# Replacements in an antibody Fv against a DUF1905 protein

The surface covered by this antibody Fv combined strands, neighbouring loops and a short stretch of helix, with several aromatic side chains among them. It belonged to a DUF1905 domain-containing protein from the Terrabacteria group. Every structure and outcome here was computed, and nothing was measured.

Target sequence: MQLVVEGEIFYWRGPAPWHFVAVPPAEAAEIHAVAGAVTYGWGMIPASVHLDRDGATTTWTTSLWPKDGTFIVPIKKAVQDSHELDVGDVLTLRLDIGG

Starting design: VH: QVQLVQSGAEVKKPGASVKVSCKASGYTSTEYSDNWVRQAPRQGLEWMGMINPQYGAIRYAQKFKDRVTMTRDTSTSTVYMELSSLRSEDTAVYYCARADMLRYFGALVYWGQGTLVTVSS VL: DIVMTQTPLSLSVTPGQPASISCRSSESPQFDPDQQSLYWYLHKPGQPPQLLIYLALVRASGVPDRFSGSGSGTDFTLKISRVEAEDVGVYYCMQLAPGSATFGGGTKVEIK

Numbering is sequential along each chain and follows no antibody scheme. Binder residues are marked VH or VL, and unmarked residues belong to the target. Each trial was built on the running best and compared with it.

## Trial 1: VL Q35I

VL Gln35, in CDR-L1, lay against the target's Trp65. With isoleucine there, the design scored far above the start and became the running best. The new side chain nestled among Trp18, Phe20, Trp65 and Pro74, a nonpolar patch that probably suited a branched hydrocarbon better than an amide. Elsewhere, VH Tyr55 gained a hydrogen bond to His32, while VL Asp32 lost its salt bridge with Lys76.

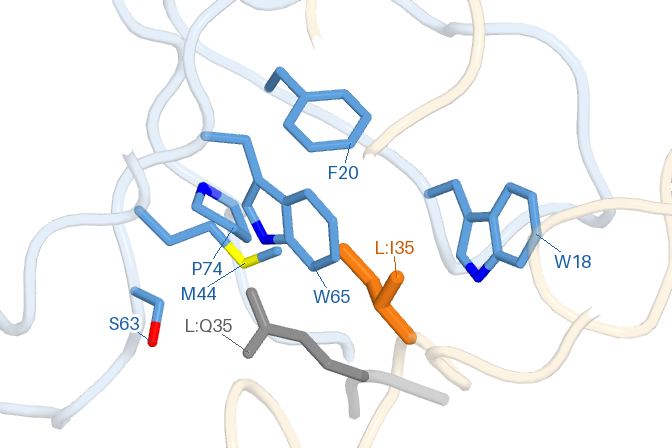
VL Q35I is shown with the old side chain in gray, the new one in orange, and target residues including Trp18, Phe20, Trp65 and Pro74 in blue. Dashes in these pictures mark polar contacts in a single prediction; the text counts only contacts that most of the models share.

## Trial 2: VL S37F

Phenylalanine replaced VL Ser37, a CDR-L1 residue that only grazed Trp65. The variant scored far below the running best. The ring reached Met44 and Trp65, but VH contacts with His32, Pro66 and Asp68 were lost, suggesting that the extra bulk disturbed how VH sat.

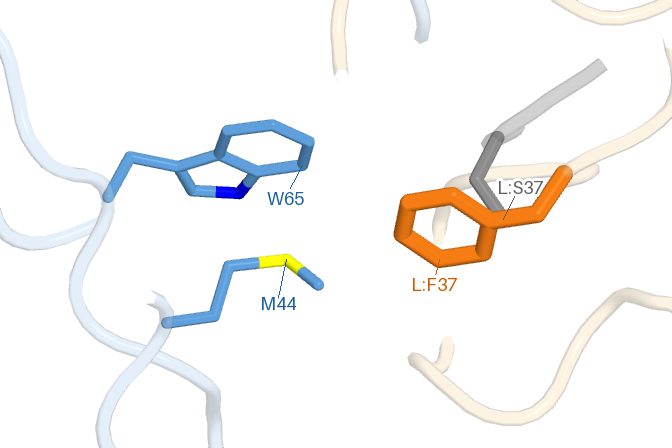
VL S37F is shown beside target Met44 and Trp65.

## Trial 3: VL P98M

VL Pro98, in CDR-L3, rested on Tyr40. The methionine variant scored far below the running best. No reliable binding arrangement was predicted, so there were no new contacts to read. Proline restricts the backbone and may have shaped this loop for its neighbours' hydrogen bonds to Tyr40 and Trp42.

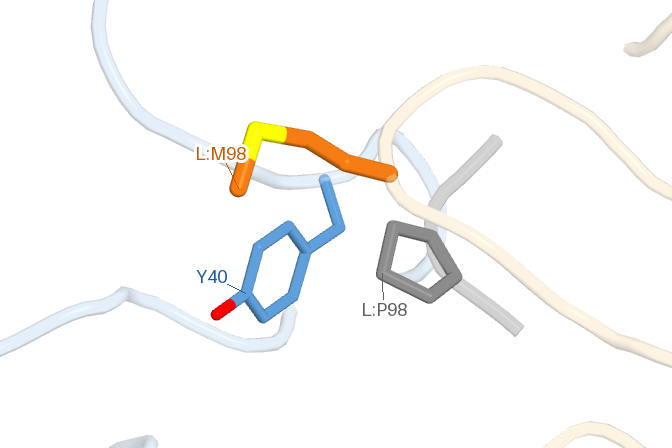
VL P98M appears next to target Tyr40.

## Trial 4: VH M101F

In CDR-H3, VH Met101 touched Trp42, Met44 and Pro66. Changing it to phenylalanine gave a score far below the running best, and the complex could not be modelled with confidence. A rigid ring may have been harder to accommodate than flexible methionine.

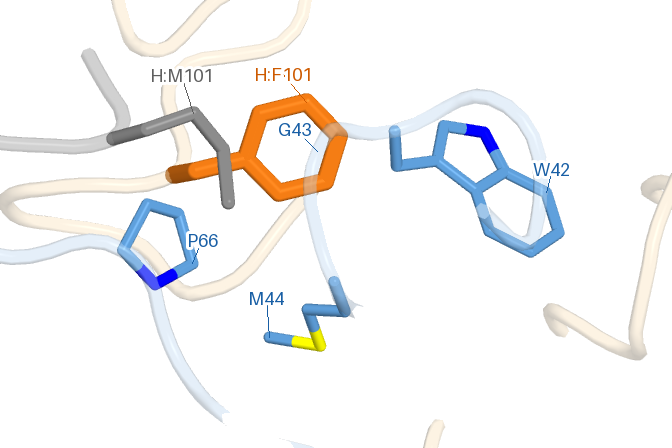
VH M101F is drawn among target Trp42, Met44 and Pro66.

## Trial 5: VH E31F + VH G106F + VL G99Y

VH Glu31 in CDR-H1 brushed His32, Pro66, Gly69 and Thr70, and VH Gly106 in CDR-H3 had no consistent target contact. VL Gly99 in CDR-L3 shared a backbone hydrogen bond with Tyr40. With all three made aromatic, the design scored far below the running best.

VH Phe31 met Pro66, VH Phe106 met Trp42 and Met44, and VL Tyr99 leaned on Tyr40 without the hydrogen bond. The backbone bond between VL Phe31 and Ser63 also disappeared. The added packing perhaps failed to repay these losses, though no single replacement could be blamed.

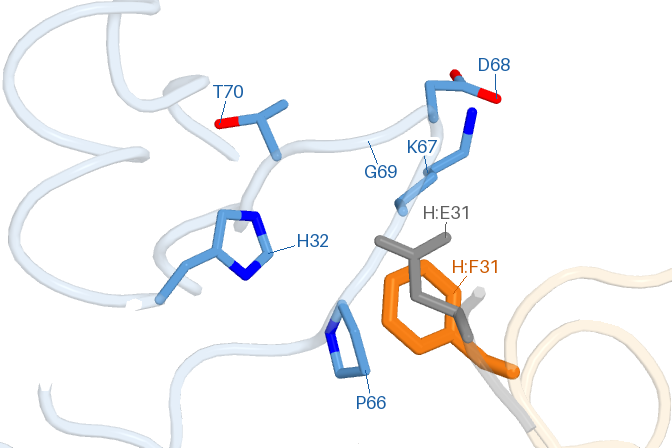
VH E31F is shown with target His32, Pro66, Gly69 and Thr70.

## Trial 6: VH M101Y

Tyrosine took the place of VH Met101, which lay against Trp42, Met44 and Pro66. This design scored far below the running best and had no dependable placement on the target. As with phenylalanine, the ring probably fitted poorly in otherwise unchanged surroundings.

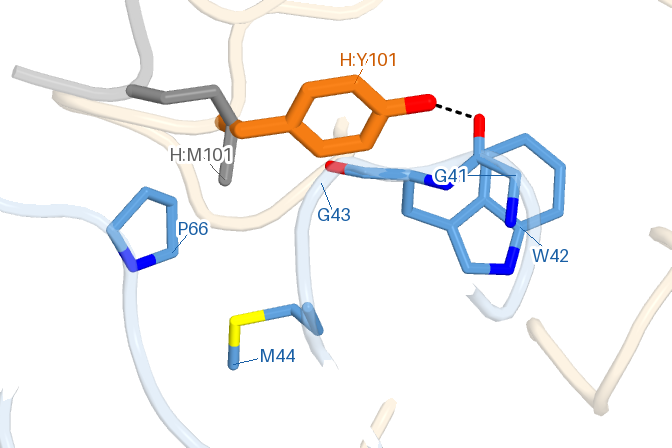
VH M101Y appears with target Gly41, Trp42, Met44 and Pro66.

## Trial 7: VH Y55S

VH Tyr55, in CDR-H2, hydrogen-bonded to His32 and contacted Ala35 and Gly43. Serine put the score far below the running best and left the binding geometry uncertain. Although it kept a hydroxyl, it was probably too short to reach His32 or cover the helix.

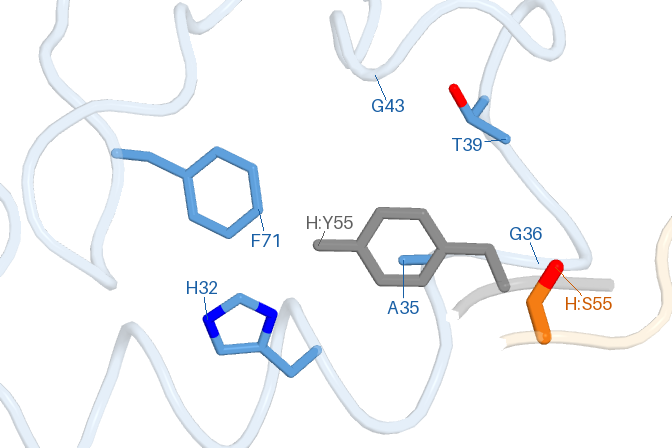
VH Y55S is drawn near target His32, Ala35 and Gly43.

## Trial 8: VH A57V

VH Ala57, also in CDR-H2, made only glancing contact with Thr39 and Gly41. The valine variant scored above the running best and was carried forward. VH Val57 settled against Gly36 and VH Tyr55 gained packing with His32, although some contacts with Gly41, Gly43 and Ser63 were lost. Glycine leaves a helix backbone exposed, and valine plausibly covered it better.

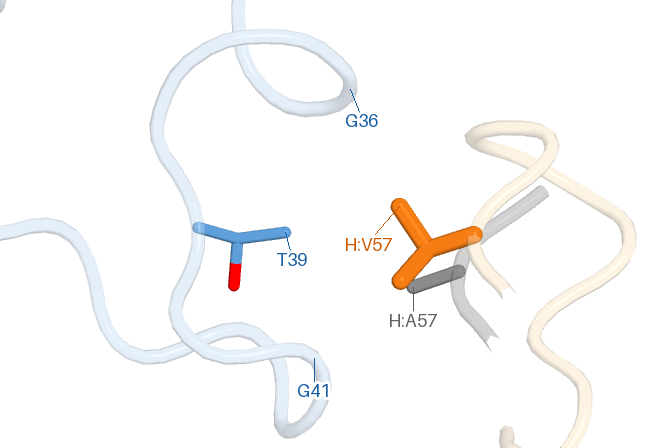
VH A57V is shown with target Gly36, Thr39 and Gly41.

## Trial 9: VH M101S + VL D32N + VL L57S

VH Met101 now touched Trp42 and Pro66. VL Asp32 in CDR-L1 hydrogen-bonded to Thr62 and contacted Pro74, while VL Leu57 in CDR-L2 rested on Trp18. Together, the replacements scored far below the running best, with no trustworthy model of the complex. The serines removed nonpolar surface and the asparagine removed a charge, and any of these could have mattered.

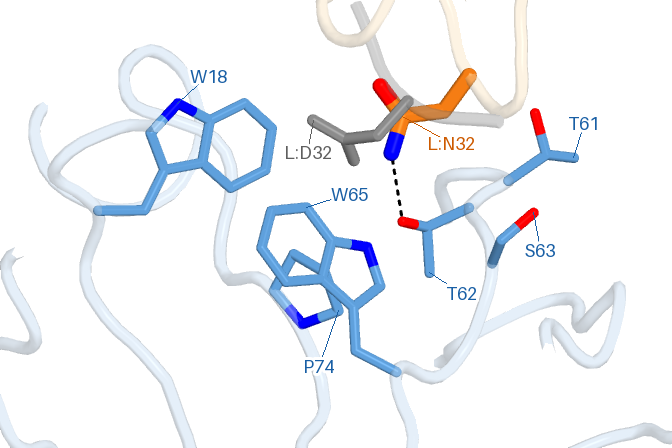
VL D32N appears with target Thr62, Ser63 and Pro74.

## Trial 10: VL A97T

VL Ala97, in CDR-L3, hydrogen-bonded to Trp42 through its backbone. With threonine, the design scored below the running best. The bond survived and VL Phe31 gained contact with Trp42, so the contacts did not explain the drop.

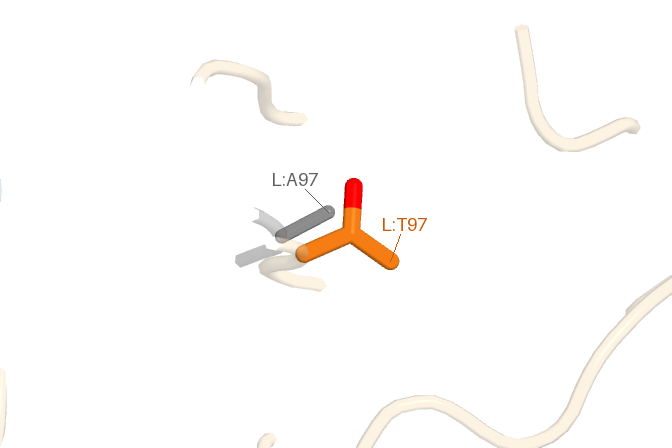
VL A97T is shown with no target residue close enough to be drawn.

## Trial 11: VH R103K

Lysine replaced VH Arg103, a CDR-H3 residue that skimmed Asp68. The variant scored about level with the running best and was not kept. Lysine only grazed Lys67, consistent with a peripheral position where either positive side chain would serve.

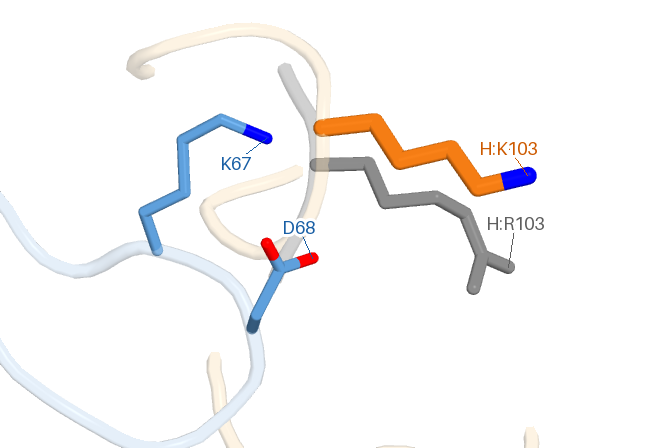
VH R103K is drawn beside target Lys67 and Asp68.

## Trial 12: VL L96M

VL Leu96, in CDR-L3, pressed against Trp42. Methionine there scored far below the running best. It still touched Trp42, but the VH contacts rearranged. VH Glu31 engaged Pro66 and Gly69, while VH Leu102 lost its backbone bond with Asp68 and VH Tyr55 its packing with His32. Leucine's branched shape may have helped seat both chains.

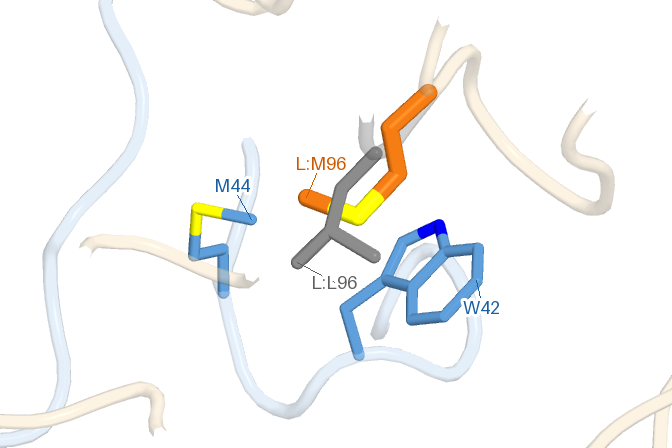
VL L96M is shown with target Trp42 and Met44.

## Trial 13: VH F105Y

VH Phe105, in CDR-H3, sat among Trp12, Trp65, Lys67 and Ile72. Adding a hydroxyl to make tyrosine sent the score far below the running best. The ring kept only the tryptophans, and VL contacts with Pro74 and Trp18 were lost. A polar tip was probably unwelcome in this largely hydrophobic site.

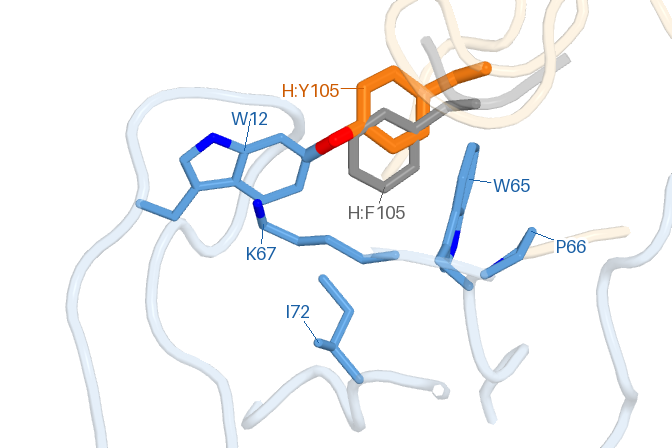
VH F105Y appears among target Trp12, Trp65, Lys67 and Ile72.

## Trial 14: VH M101Y + VH F105I + VL V58E

Before these replacements, VH Met101 contacted Trp42 and Pro66, VH Phe105 contacted Trp12, Trp65, Lys67 and Ile72, and VL Val58 in CDR-L2 lay on Trp18. The combination scored far below the running best.

This time VH Tyr101 found a place, hydrogen-bonding to the backbone of Gly41 and Trp42. VH Ile105 touched Pro15, Met44 and Trp65, and VL Glu58 touched Pro15. Backbone bonds with Asp68 and Ser63 vanished, so the new fit may have cost more than it offered. The individual effects could not be separated.

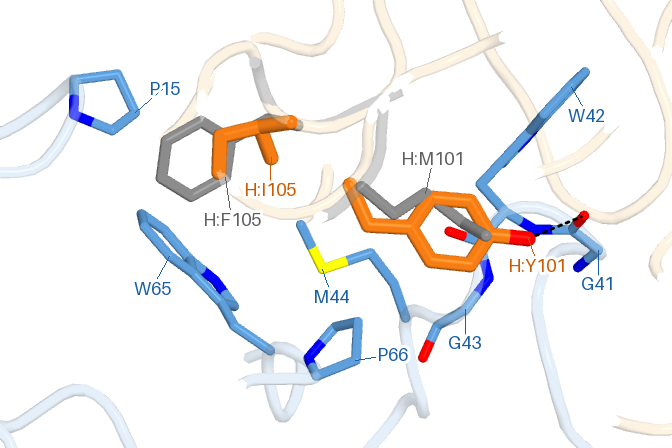
VH M101Y + VH F105I are shown near target Pro15, Trp42, Met44 and Trp65, with the old binder laid onto the new pose.

## Trial 15: VH Y55V

VH Tyr55 hydrogen-bonded to His32 and lay along His32, Ala35 and Gly36. The valine variant scored far below the running best. Valine retained only Ala35, and the Fv shifted, losing CDR-H3 contacts with Pro66 and Asp68. Taken with serine, this suggested that the position needed tyrosine's reach.

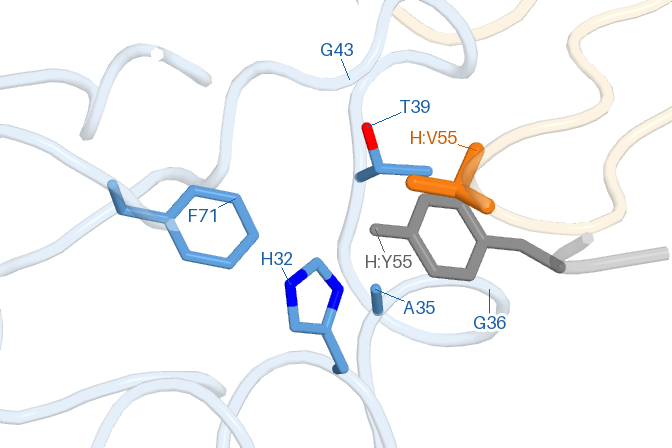
VH Y55V is drawn with target His32, Ala35 and Gly36.

## Trial 16: VH F105L

Leucine replaced VH Phe105 amid Trp12, Trp65, Lys67 and Ile72. The result scored below the running best. Like tyrosine, leucine held the tryptophans but lost Lys67 and Ile72. Its milder penalty suggested that staying nonpolar helped, though phenylalanine's shape fitted better.

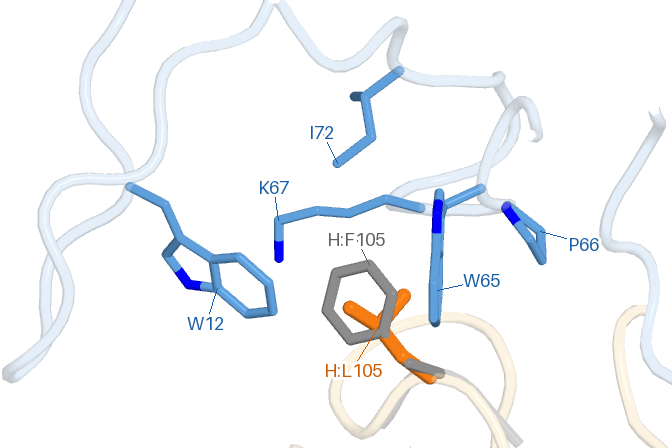
VH F105L is shown among target Trp12, Trp65, Lys67 and Ile72.

## Trial 17: VL L57W

VL Leu57, which rested on Trp18, was changed to tryptophan. The design scored roughly the same as the running best, and leucine stayed. The larger ring contacted Pro15 and Ala16 instead, while VL Leu55 lost Trp65 and VL Phe31 gained Trp42. These exchanges apparently cancelled out.

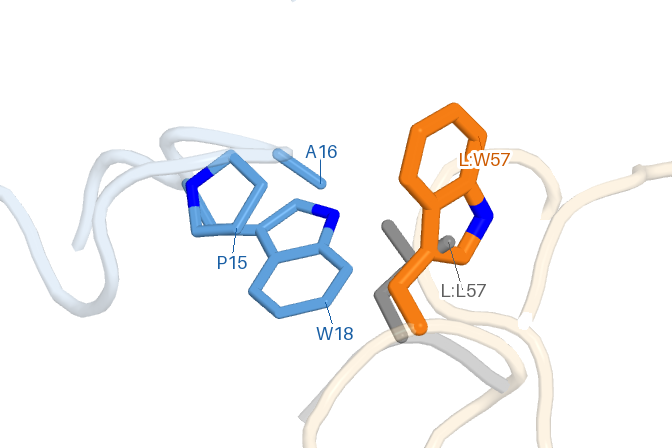
VL L57W appears beside target Pro15, Ala16 and Trp18.

## Trial 18: VH S33T + VH L102D + VL S100Y

VH Ser33 in CDR-H1 and VL Ser100 in CDR-L3 each brushed Trp42. VH Leu102 in CDR-H3 lay against Asp68 and shared a backbone hydrogen bond with it. This combination scored above the running best and was kept.

VH Thr33 now pressed on Trp42, while VL Tyr100 still only grazed it. VH Asp102 formed a salt bridge with Lys67 and a hydrogen bond to the Asp68 backbone, although it sat near that residue's negative charge. VH Asn52 gained a bond to the Gly41 backbone, while VH Met101 lost Pro66 and VH Phe105 lost Lys67. The salt bridge and closer packing were plausible contributors, but none of these replacements was tested alone.

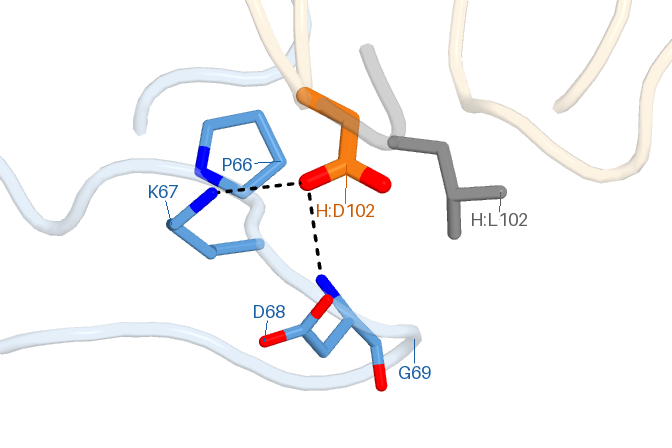
VH L102D is shown with target Pro66, Lys67, Asp68 and Gly69.

## The overall best design

The design from trial 18 ranked highest and scored far above the start. It carried VH S33T + VH A57V + VH L102D + VL Q35I + VL S100Y, and its interface was predicted with confidence.

Final design: VH: QVQLVQSGAEVKKPGASVKVSCKASGYTSTEYTDNWVRQAPRQGLEWMGMINPQYGVIRYAQKFKDRVTMTRDTSTSTVYMELSSLRSEDTAVYYCARADMDRYFGALVYWGQGTLVTVSS VL: DIVMTQTPLSLSVTPGQPASISCRSSESPQFDPDIQSLYWYLHKPGQPPQLLIYLALVRASGVPDRFSGSGSGTDFTLKISRVEAEDVGVYYCMQLAPGYATFGGGTKVEIK

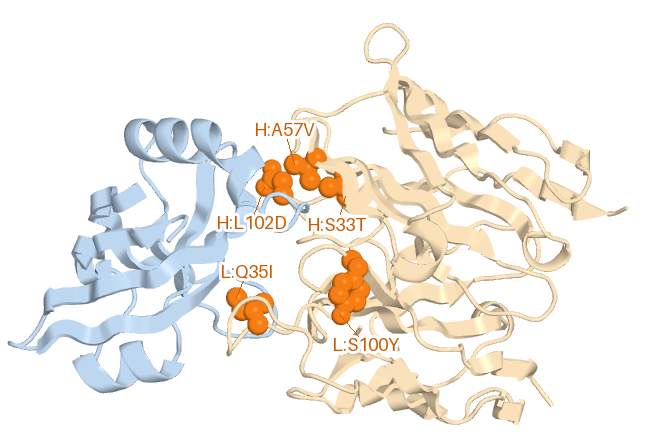
The whole final complex is shown with the target in pale blue, the binder in pale orange and the side chains that differ from the start as orange spheres.

## What this target wants from a binder

The predictions favored closely fitted nonpolar side chains around the target's tryptophans. These were isoleucine at VL 35 against Trp18, Phe20, Trp65 and Pro74, phenylalanine at VH 105 against Trp12, Trp65 and Ile72, and methionine at VH 101 with leucine at VL 96 against Trp42. On the helix side, they favored tyrosine at VH 55 and valine at VH 57. In CDR-L3, which bonded to Tyr40 and Trp42 through its backbone, they favored keeping VL Ala97 and VL Pro98. Aspartate at VH 102 and threonine at VH 33 were supported only as part of a combination.

VH 103 and VL 57 tolerated the single replacements tried. For predicted binding, the changes to avoid were rings at VH 101 or VL 37, short side chains at VH 55, and a hydroxyl on the VH 105 ring. Extra local packing was also a poor trade when hydrogen bonds elsewhere were lost with it.